Engineer: The antibody Fv covers the N-terminal strand of a bacterial STAS/SEC14 domain-containing protein, along with nearby loops and a helical face.

The target is: MKIIQLSYGTIILLEENIAEVIINEGVVMDIAMIDHYHDVLKSNLKAPFSLLINKKFSYTYDFYAQRNLATLKEIVAMAVVAYNKMASMSTEVLEKLPRPTEWHLKIFSDREEALKWLRHEQEAHDNKKD

The starting design is: VH: EVQLVQSGAEVKKPGSSVKVSCKASGGTFRKYAYSWVRQAPGQGLEWMGVIIPIDGTANYAQKFQGRVTITADESTSTAYMELSSLRSEDTAVYYCARPPSEFASIFSLVYWGQGTLVTVSS VL: NFMLTQPHSVSESPGKTVTISCTRSSGSDIIVNVQWYQQRPGSAPTTVIYDDDERPSGVPDRFSGSIDSSSNSASLTISGLKTEDEADYYCQSPDVYEPYAVFGGGTKLTVL

In silico complex, binder last:
Amino acid sequence: MKIIQLSYGTIILLEENIAEVIINEGVVMDIAMIDHYHDVLKSNLKAPFSLLINKKFSYTYDFYAQRNLATLKEIVAMAVVAYNKMASMSTEVLEKLPRPTEWHLKIFSDREEALKWLRHEQEAHDNKKD
Amino acid sequence: EVQLVQSGAEVKKPGSSVKVSCKASGGTFRKYAYSWVRQAPGQGLEWMGVIIPIDGTANYAQKFQGRVTITADESTSTAYMELSSLRSEDTAVYYCARPPSEFASIFSLVYWGQGTLVTVSS
Amino acid sequence: NFMLTQPHSVSESPGKTVTISCTRSSGSDIIVNVQWYQQRPGSAPTTVIYDDDERPSGVPDRFSGSIDSSSNSASLTISGLKTEDEADYYCQSPDVYEPYAVFGGGTKLTVL
Repeated sequence: MKIIQLSYGTIILLEENIAEVIINEGVVMDIAMIDHYHDVLKSNLKAPFSLLINKKFSYTYDFYAQRNLATLKEIVAMAVVAYNKMASMSTEVLEKLPRPTEWHLKIFSDREEALKWLRHEQEAHDNKKD
Repeated sequence: EVQLVQSGAEVKKPGSSVKVSCKASGGTFRKYAYSWVRQAPGQGLEWMGVIIPIDGTANYAQKFQGRVTITADESTSTAYMELSSLRSEDTAVYYCARPPSEFASIFSLVYWGQGTLVTVSS
Repeated sequence: NFMLTQPHSVSESPGKTVTISCTRSSGSDIIVNVQWYQQRPGSAPTTVIYDDDERPSGVPDRFSGSIDSSSNSASLTISGLKTEDEADYYCQSPDVYEPYAVFGGGTKLTVL
């Protein structure tokens, strides 16, 4: 299992086109971090890819980062694992913000259910392109 | 060509501070991680901390927390490690190192500086 | 924090194969993202393996790295030993979640 360690988080390469993302406790993501994060994803995953956002720790985004998060066209789907209502509600707020691209996102309380959904969405997208 | 060129050897007194520089070339300085590693005479390698200039955060080994400060100056493409309250046990060669790319794991140290000897003696 | 344990020394004859182990302390998370560094006397370290099994440009393919999850350890294997391989070898691995790394204590390889 290959892991990419960053100053602000950890990216776990689950499959060539699926990664798990865990941001560190207390991080406030800014635009520069978002840009770097997006480039890390593109450099290490086969496009198009899907993301398992595991909210194991509490972190936030500044106002400008919120608008630029996950705007990559290469993203098929995002499964967000939220372990409490605050994480779930904050994710719903982020989802409603206007962006150049729409998110294909679903929120879960269980990691294994999230990963199962995510694999299905990635496979469905791959078969459509075939 | 990637190069990490460090400042020259220093002799310091106990209780003082030292600031070692690491000038980087080859690539966009602010996007790479820069780690600092030291080696006391006859001892092994010891990780001290890391910075990525673009996000401005530094992380330190617990042993050095409170005594070490790692910084970066984008205008000169230079990373710095400052160690304060020096003791004789801090006598070591100090190395900077960075990953193979800006998108690799920050701990995948592939490029190494030549090392800077810091001697702490009265 | 965790520890990485290496044998203090290993020796083997030219042309043979040696394996150097690196074991993460028990009761901790899994060993991940392992680097191996070679250091000849009086020189800066050089990287022979990064990211478990990747070789930097210029490192010969007789150097290989592997992970054994069941023993929570990593191994550096050097085949076709040459006298120039005589050096100190260090493993290094980060924590899974926190942004810090640990070096092993080092292994002196003697080629005779």

How do they meet?

Analyst: Heavy-chain CDR3 and the light-chain loops converge on the target strand, K2 to Q5, and the heavy chain also reaches the helix. Numbering is sequential along each chain. All structures and binding effects here are computed, not measured.

Engineer: Light-chain V96 makes backbone hydrogen bonds to target Q5 and T10. What does V96I do?

Analyst: Computed binding goes up, making this the best design so far. Isoleucine keeps the T10 bond, light-chain Y97 takes over bonding to Q5, and light-chain I30 reaches target M1. The extra bulk may reseat the loops.

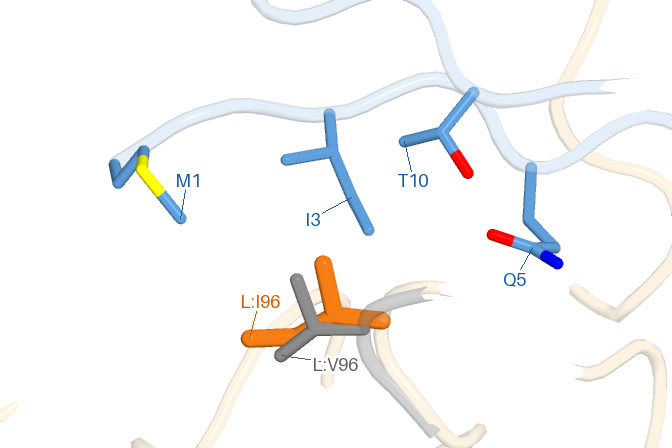
Light-chain V96I, with the old side chain gray, the new one orange, and target M1, I3, Q5 and T10 blue. Here and below, any dashes link polar atoms that lie close in one sampled model; the text follows the consensus of the predictions, so the two can differ.

Engineer: Building on that, what about light-chain V32F? The valine rests against target I3.

Analyst: It is computed to be unfavorable. Phenylalanine still meets I3, but light-chain N33 loses that contact and light-chain I30 leaves target M1. The ring probably crowds its neighbors, so valine stays.

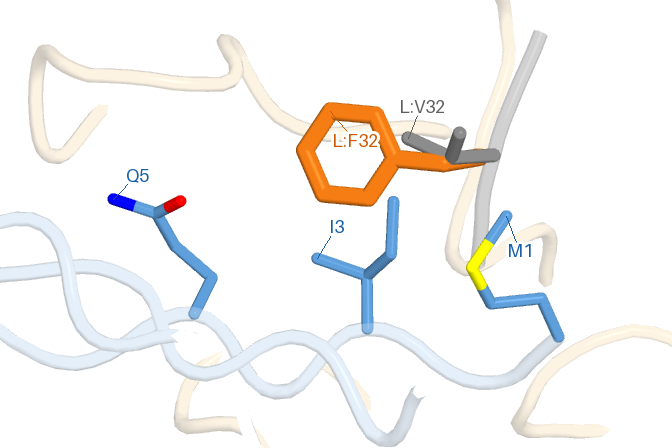
Light-chain V32F beside target M1, I3 and Q5.

Engineer: Heavy-chain F103 lies against target H36, D39, V40 and S43, with a backbone hydrogen bond to N44. How does F103Y fare?

Analyst: Computed binding is about unchanged, and the mutation is not kept. Tyrosine makes the same contacts, suggesting its hydroxyl adds little.

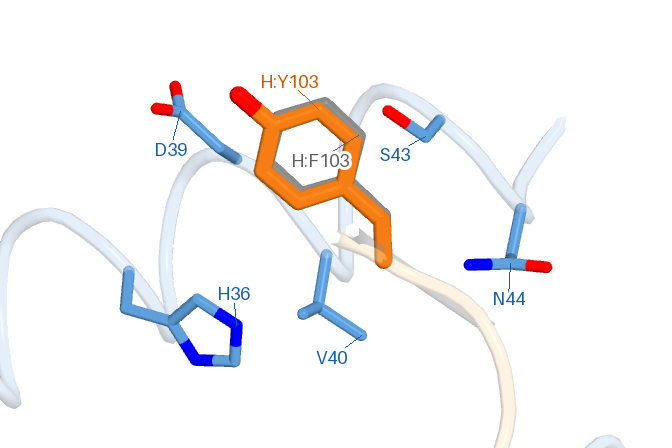
Heavy-chain F103Y with target H36, D39, V40, S43 and N44.

Engineer: Suppose heavy-chain F103Y, on that helix, comes with light-chain V32Y/P99L. The valine touches target I3, while the proline grazes Q5, L6 and S7.

Analyst: Computed binding goes down sharply, with no reliable placement of the antibody. F103Y alone is neutral, which casts suspicion on the light-chain pair without separating them.

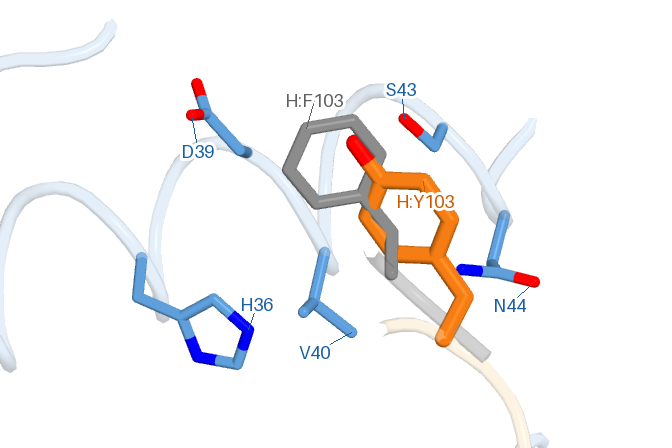
Heavy-chain F103Y, one of this candidate's mutations, near target H36, V40 and S43.

Engineer: Light-chain Y97 contacts target I22, K56 and F57, and makes a backbone bond to Q5. What happens with Y97A?

Analyst: That is computed to be strongly unfavorable, and the bound arrangement becomes uncertain. A methyl group is probably too short to cover this largely nonpolar patch.

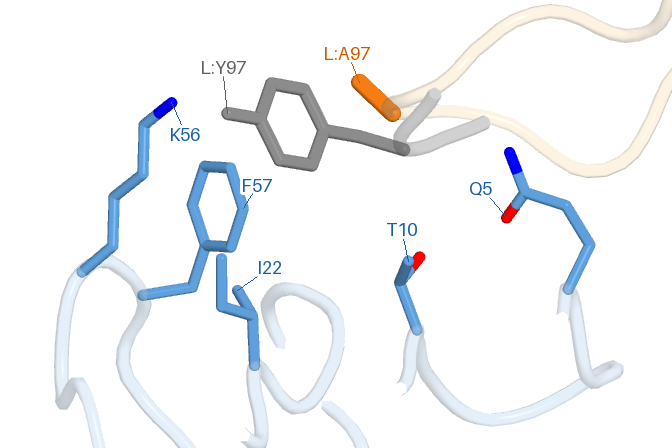
Light-chain Y97A with target I22, K56 and F57.

Engineer: And heavy-chain I106L? The isoleucine pairs backbone to backbone with target Q5 and nestles against Q5 and L6.

Analyst: Computed binding holds roughly level, so isoleucine stays. Leucine preserves those contacts, and light-chain E98 adds a backbone bond to Q5. An aliphatic side chain of equal size seems to serve as well.

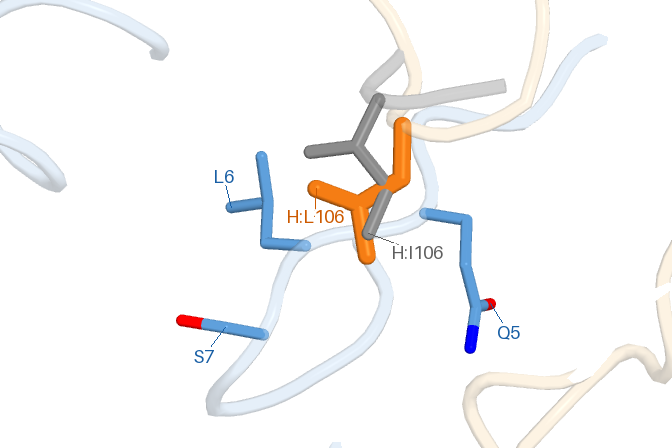
Heavy-chain I106L beside target Q5, L6 and S7.

Engineer: Take heavy-chain I52Y/S105G/F107L. I52 touches target S7, S105 contacts target I4 and bonds to the Q5 backbone, and F107 leans on target Q5.

Analyst: Computed binding goes down steeply. No trustworthy complex emerges, so contacts cannot explain it. Added bulk, a lost hydroxyl or a looser loop could each contribute.

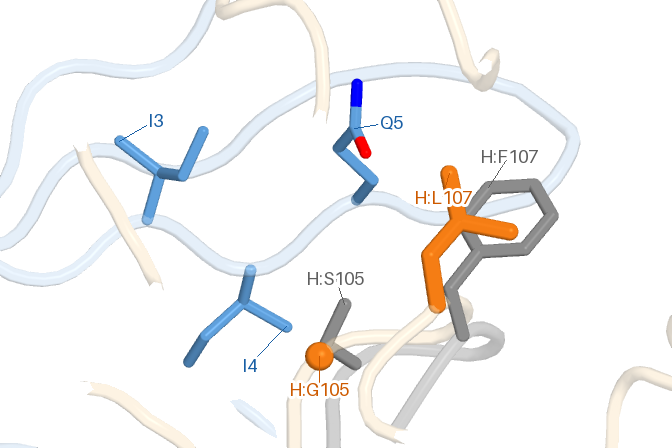
Heavy-chain S105G/F107L with target I3, I4 and Q5.

Engineer: Another candidate joins heavy-chain F103Y, at the helix, to light-chain D51G/Y97L. D51 has a backbone bond to target K2, and Y97 covers the target's I22 patch.

Analyst: There is little change in computed binding, and the best design so far still carries only light-chain V96I. The helix contacts and K2 bond persist, and leucine covers target I22, K56 and F57. It loses the bond to target Q5, but other light-chain residues gain such bonds. Leucine may supply bulk that alanine lacks, though the mutations could offset one another.

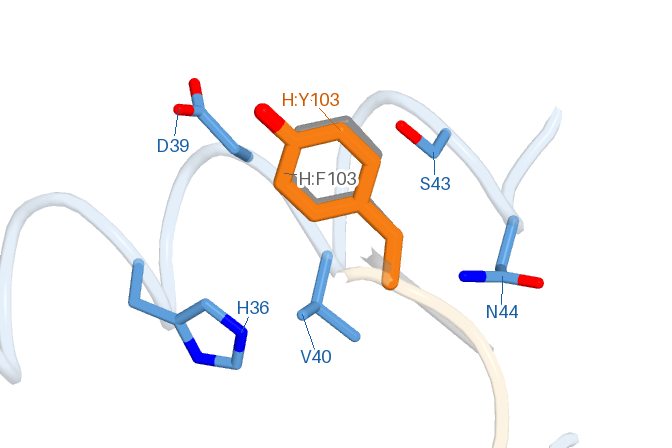
Heavy-chain F103Y from this combination, with target H36, D39, V40, S43 and N44.

Engineer: Heavy-chain D55 hydrogen-bonds to target S7. What does D55S give?

Analyst: Computed binding goes down. Serine touches target M33 but drops the S7 bond, and light-chain D51 and D53 lose their hold on target K2. Those distant losses suggest that the whole antibody shifts.

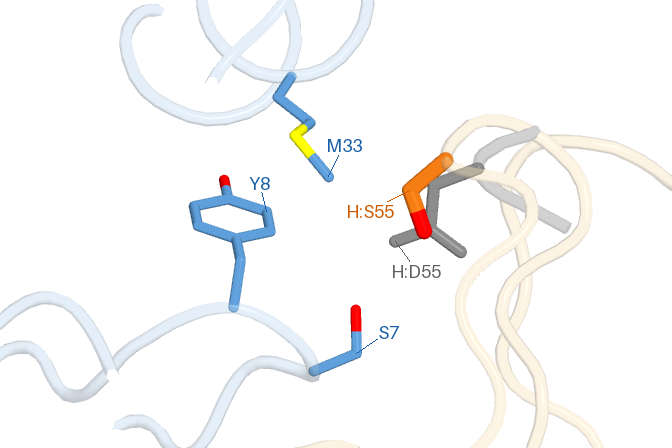
Heavy-chain D55S near target S7, Y8 and M33.

Engineer: And heavy-chain D55P, replacing the same partner of target S7?

Analyst: This is computed to be favorable and is carried forward. Proline meets target M33, while heavy-chain I54 gains a backbone bond to S7 and settles against target A32 and M33. Light-chain D51 loses its bond to target K2. Since serine also reaches M33, the benefit more likely comes from proline restricting the backbone and positioning I54.

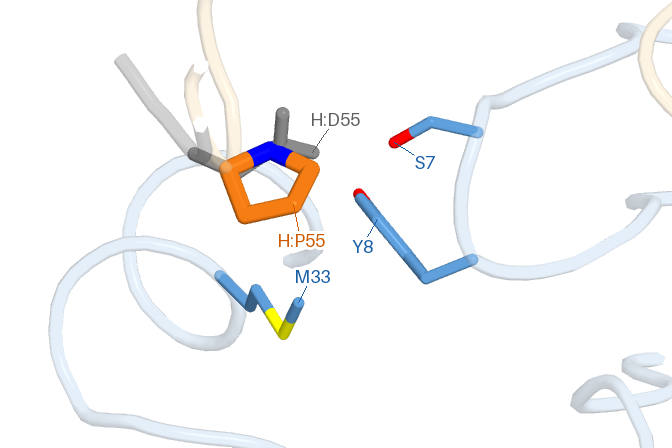
Heavy-chain D55P near target S7, Y8 and M33.

Engineer: Heavy-chain I54 now touches target A32, M33 and H36, besides bonding to S7. How about I54Q?

Analyst: Computed binding goes down a long way. Glutamine retains only M33, and heavy-chain P55 and F103 also lose helix contacts. A polar amide seems a poor match for the target's alanine and methionine.

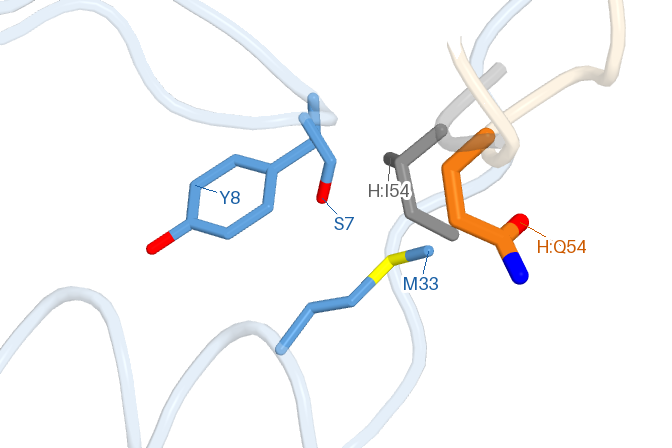
Heavy-chain I54Q with target S7, Y8 and M33, the old binder overlaid on the new pose.

Engineer: What of heavy-chain S105L? The serine sits against target I4 and bonds to the Q5 backbone.

Analyst: It is computed to be highly unfavorable, leaving no dependable pose. Leucine cannot replace the hydroxyl's hydrogen bond and is probably too large this close to the strand.

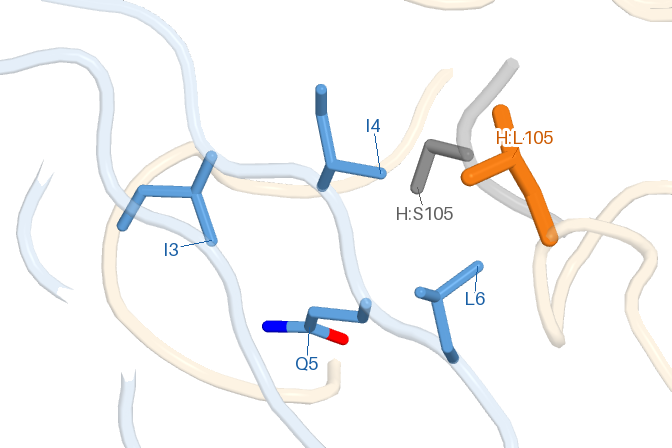
Heavy-chain S105L beside target I3, I4, Q5 and L6.

Engineer: Heavy-chain F103 still spans the target helix from H36 to N44. What does F103H do?

Analyst: Computed binding goes down. Histidine loses target H36 while keeping the other contacts. Its smaller, more polar ring apparently covers the helix less well than phenylalanine or tyrosine.

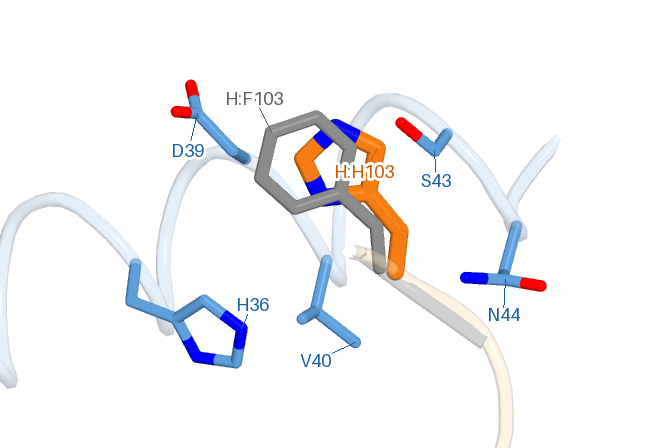
Heavy-chain F103H with target H36, D39, V40, S43 and N44.

Engineer: And heavy-chain I106A, where isoleucine lies against target Q5 and L6?

Analyst: Here computed binding goes down markedly. The backbone pairing with Q5 survives, but the packing disappears, and heavy-chain S105 loses its grip on the strand. Given that leucine is tolerated, nonpolar bulk here likely braces the loop.

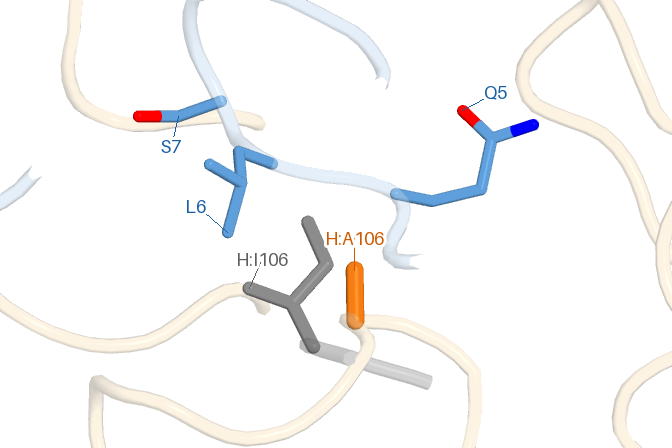
Heavy-chain I106A beside target Q5, L6 and S7.

Engineer: Light-chain V32H changes the valine on target I3. What follows?

Analyst: The mutation is computed to be very unfavorable. Histidine touches I3, but light-chain N33 again loses it, and heavy-chain I54 leaves target A32. As with phenylalanine, a ring seems to fit poorly, and polarity may add to the cost.

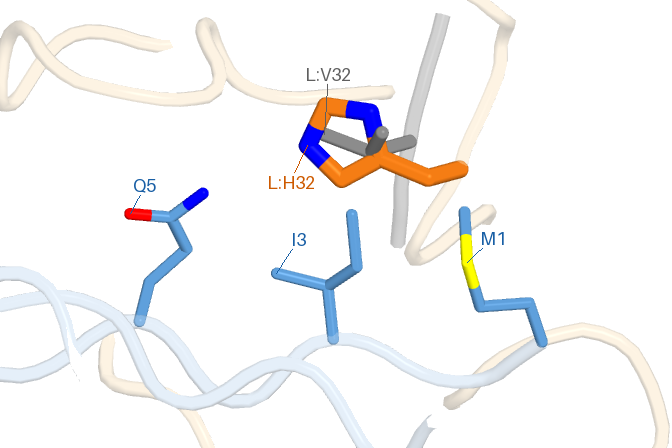
Light-chain V32H with target M1, I3 and Q5.

Engineer: Light-chain D52 only brushes target M1 and K2. How does D52P compare?

Analyst: Computed binding goes down. Proline just grazes K2, while heavy-chain I54 and F103 lose some helix contacts. The local contacts don't explain this, though proline may distort the loop.

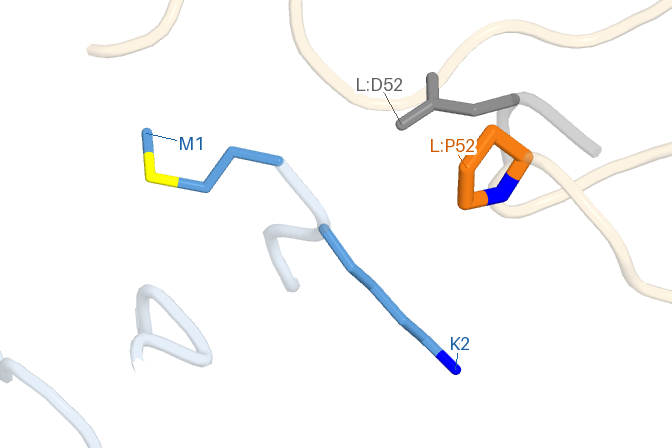
Light-chain D52P near target M1 and K2.

Engineer: Consider heavy-chain F107E with light-chain N33L/P94S. F107 touches target Q5, N33 touches target I3, and P94 now has no consistent contact.

Analyst: Computed binding goes up, and all three are kept. Light-chain L33 contacts both I3 and Q5, light-chain S94 skims Q5, and heavy-chain E107 has no lasting target contact. Heavy-chain S105 trades packing against target I4 for a bond to the I3 backbone, and heavy-chain I106 reaches target S7. A closer fit along the strand is plausible, but no single mutation can take the credit.

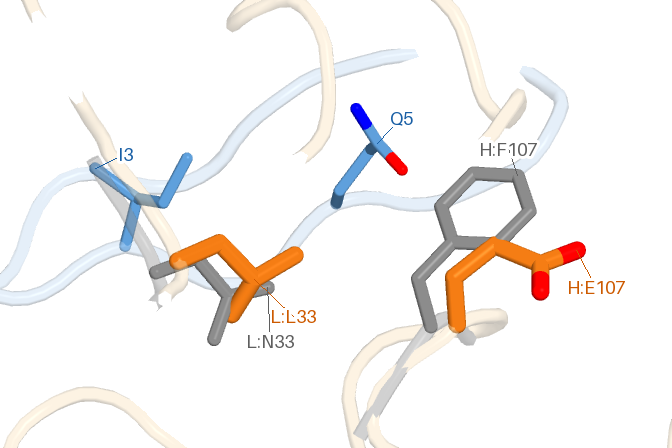
Light-chain N33L and heavy-chain F107E with target I3 and Q5.

Engineer: Which design is best overall?

Analyst: That candidate, carrying heavy-chain D55P/F107E and light-chain N33L/P94S/V96I. Its computed binding is far above the starting design's, and its interface is confidently predicted.

Its sequence is: VH: EVQLVQSGAEVKKPGSSVKVSCKASGGTFRKYAYSWVRQAPGQGLEWMGVIIPIPGTANYAQKFQGRVTITADESTSTAYMELSSLRSEDTAVYYCARPPSEFASIESLVYWGQGTLVTVSS VL: NFMLTQPHSVSESPGKTVTISCTRSSGSDIIVLVQWYQQRPGSAPTTVIYDDDERPSGVPDRFSGSIDSSSNSASLTISGLKTEDEADYYCQSSDIYEPYAVFGGGTKLTVL

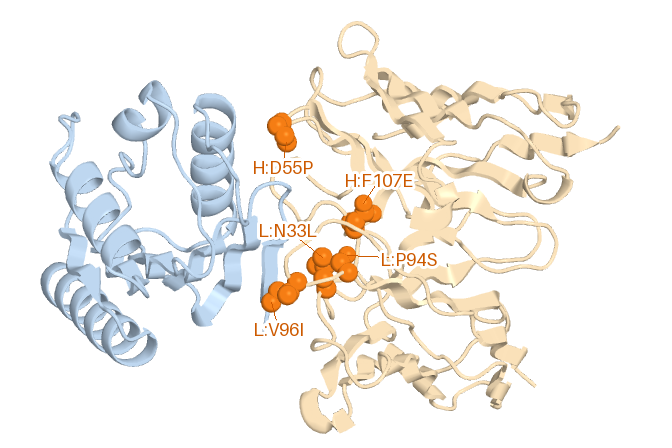
The final complex, with the target pale blue, the binder pale orange and side chains that differ from the start as orange spheres.

Engineer: What does this target want from a binder?

Analyst: Along the target strand, the predictions favor backbone hydrogen bonding supported by aliphatic packing: a small hydroxyl side chain at heavy-chain 105, isoleucine or leucine at heavy-chain 106, and compact valine at light-chain 32. Isoleucine is preferred to valine at light-chain 96, while light-chain L33 is supported only in combination. In the final model, acidic light-chain D53 and E54 form salt bridges with target K2.

On the helix, the predictions favor phenylalanine or tyrosine at heavy-chain 103 and nonpolar heavy-chain I54 with proline beside it. The target patch of I22, K56 and F57 appears to need a sizable hydrophobic residue at light-chain 97.

They argue against rings at light-chain 32, proline at light-chain 52, leucine at heavy-chain 105, glutamine or histidine at heavy-chain 54 and 103 respectively, and trimming heavy-chain 106 or light-chain 97 to alanine.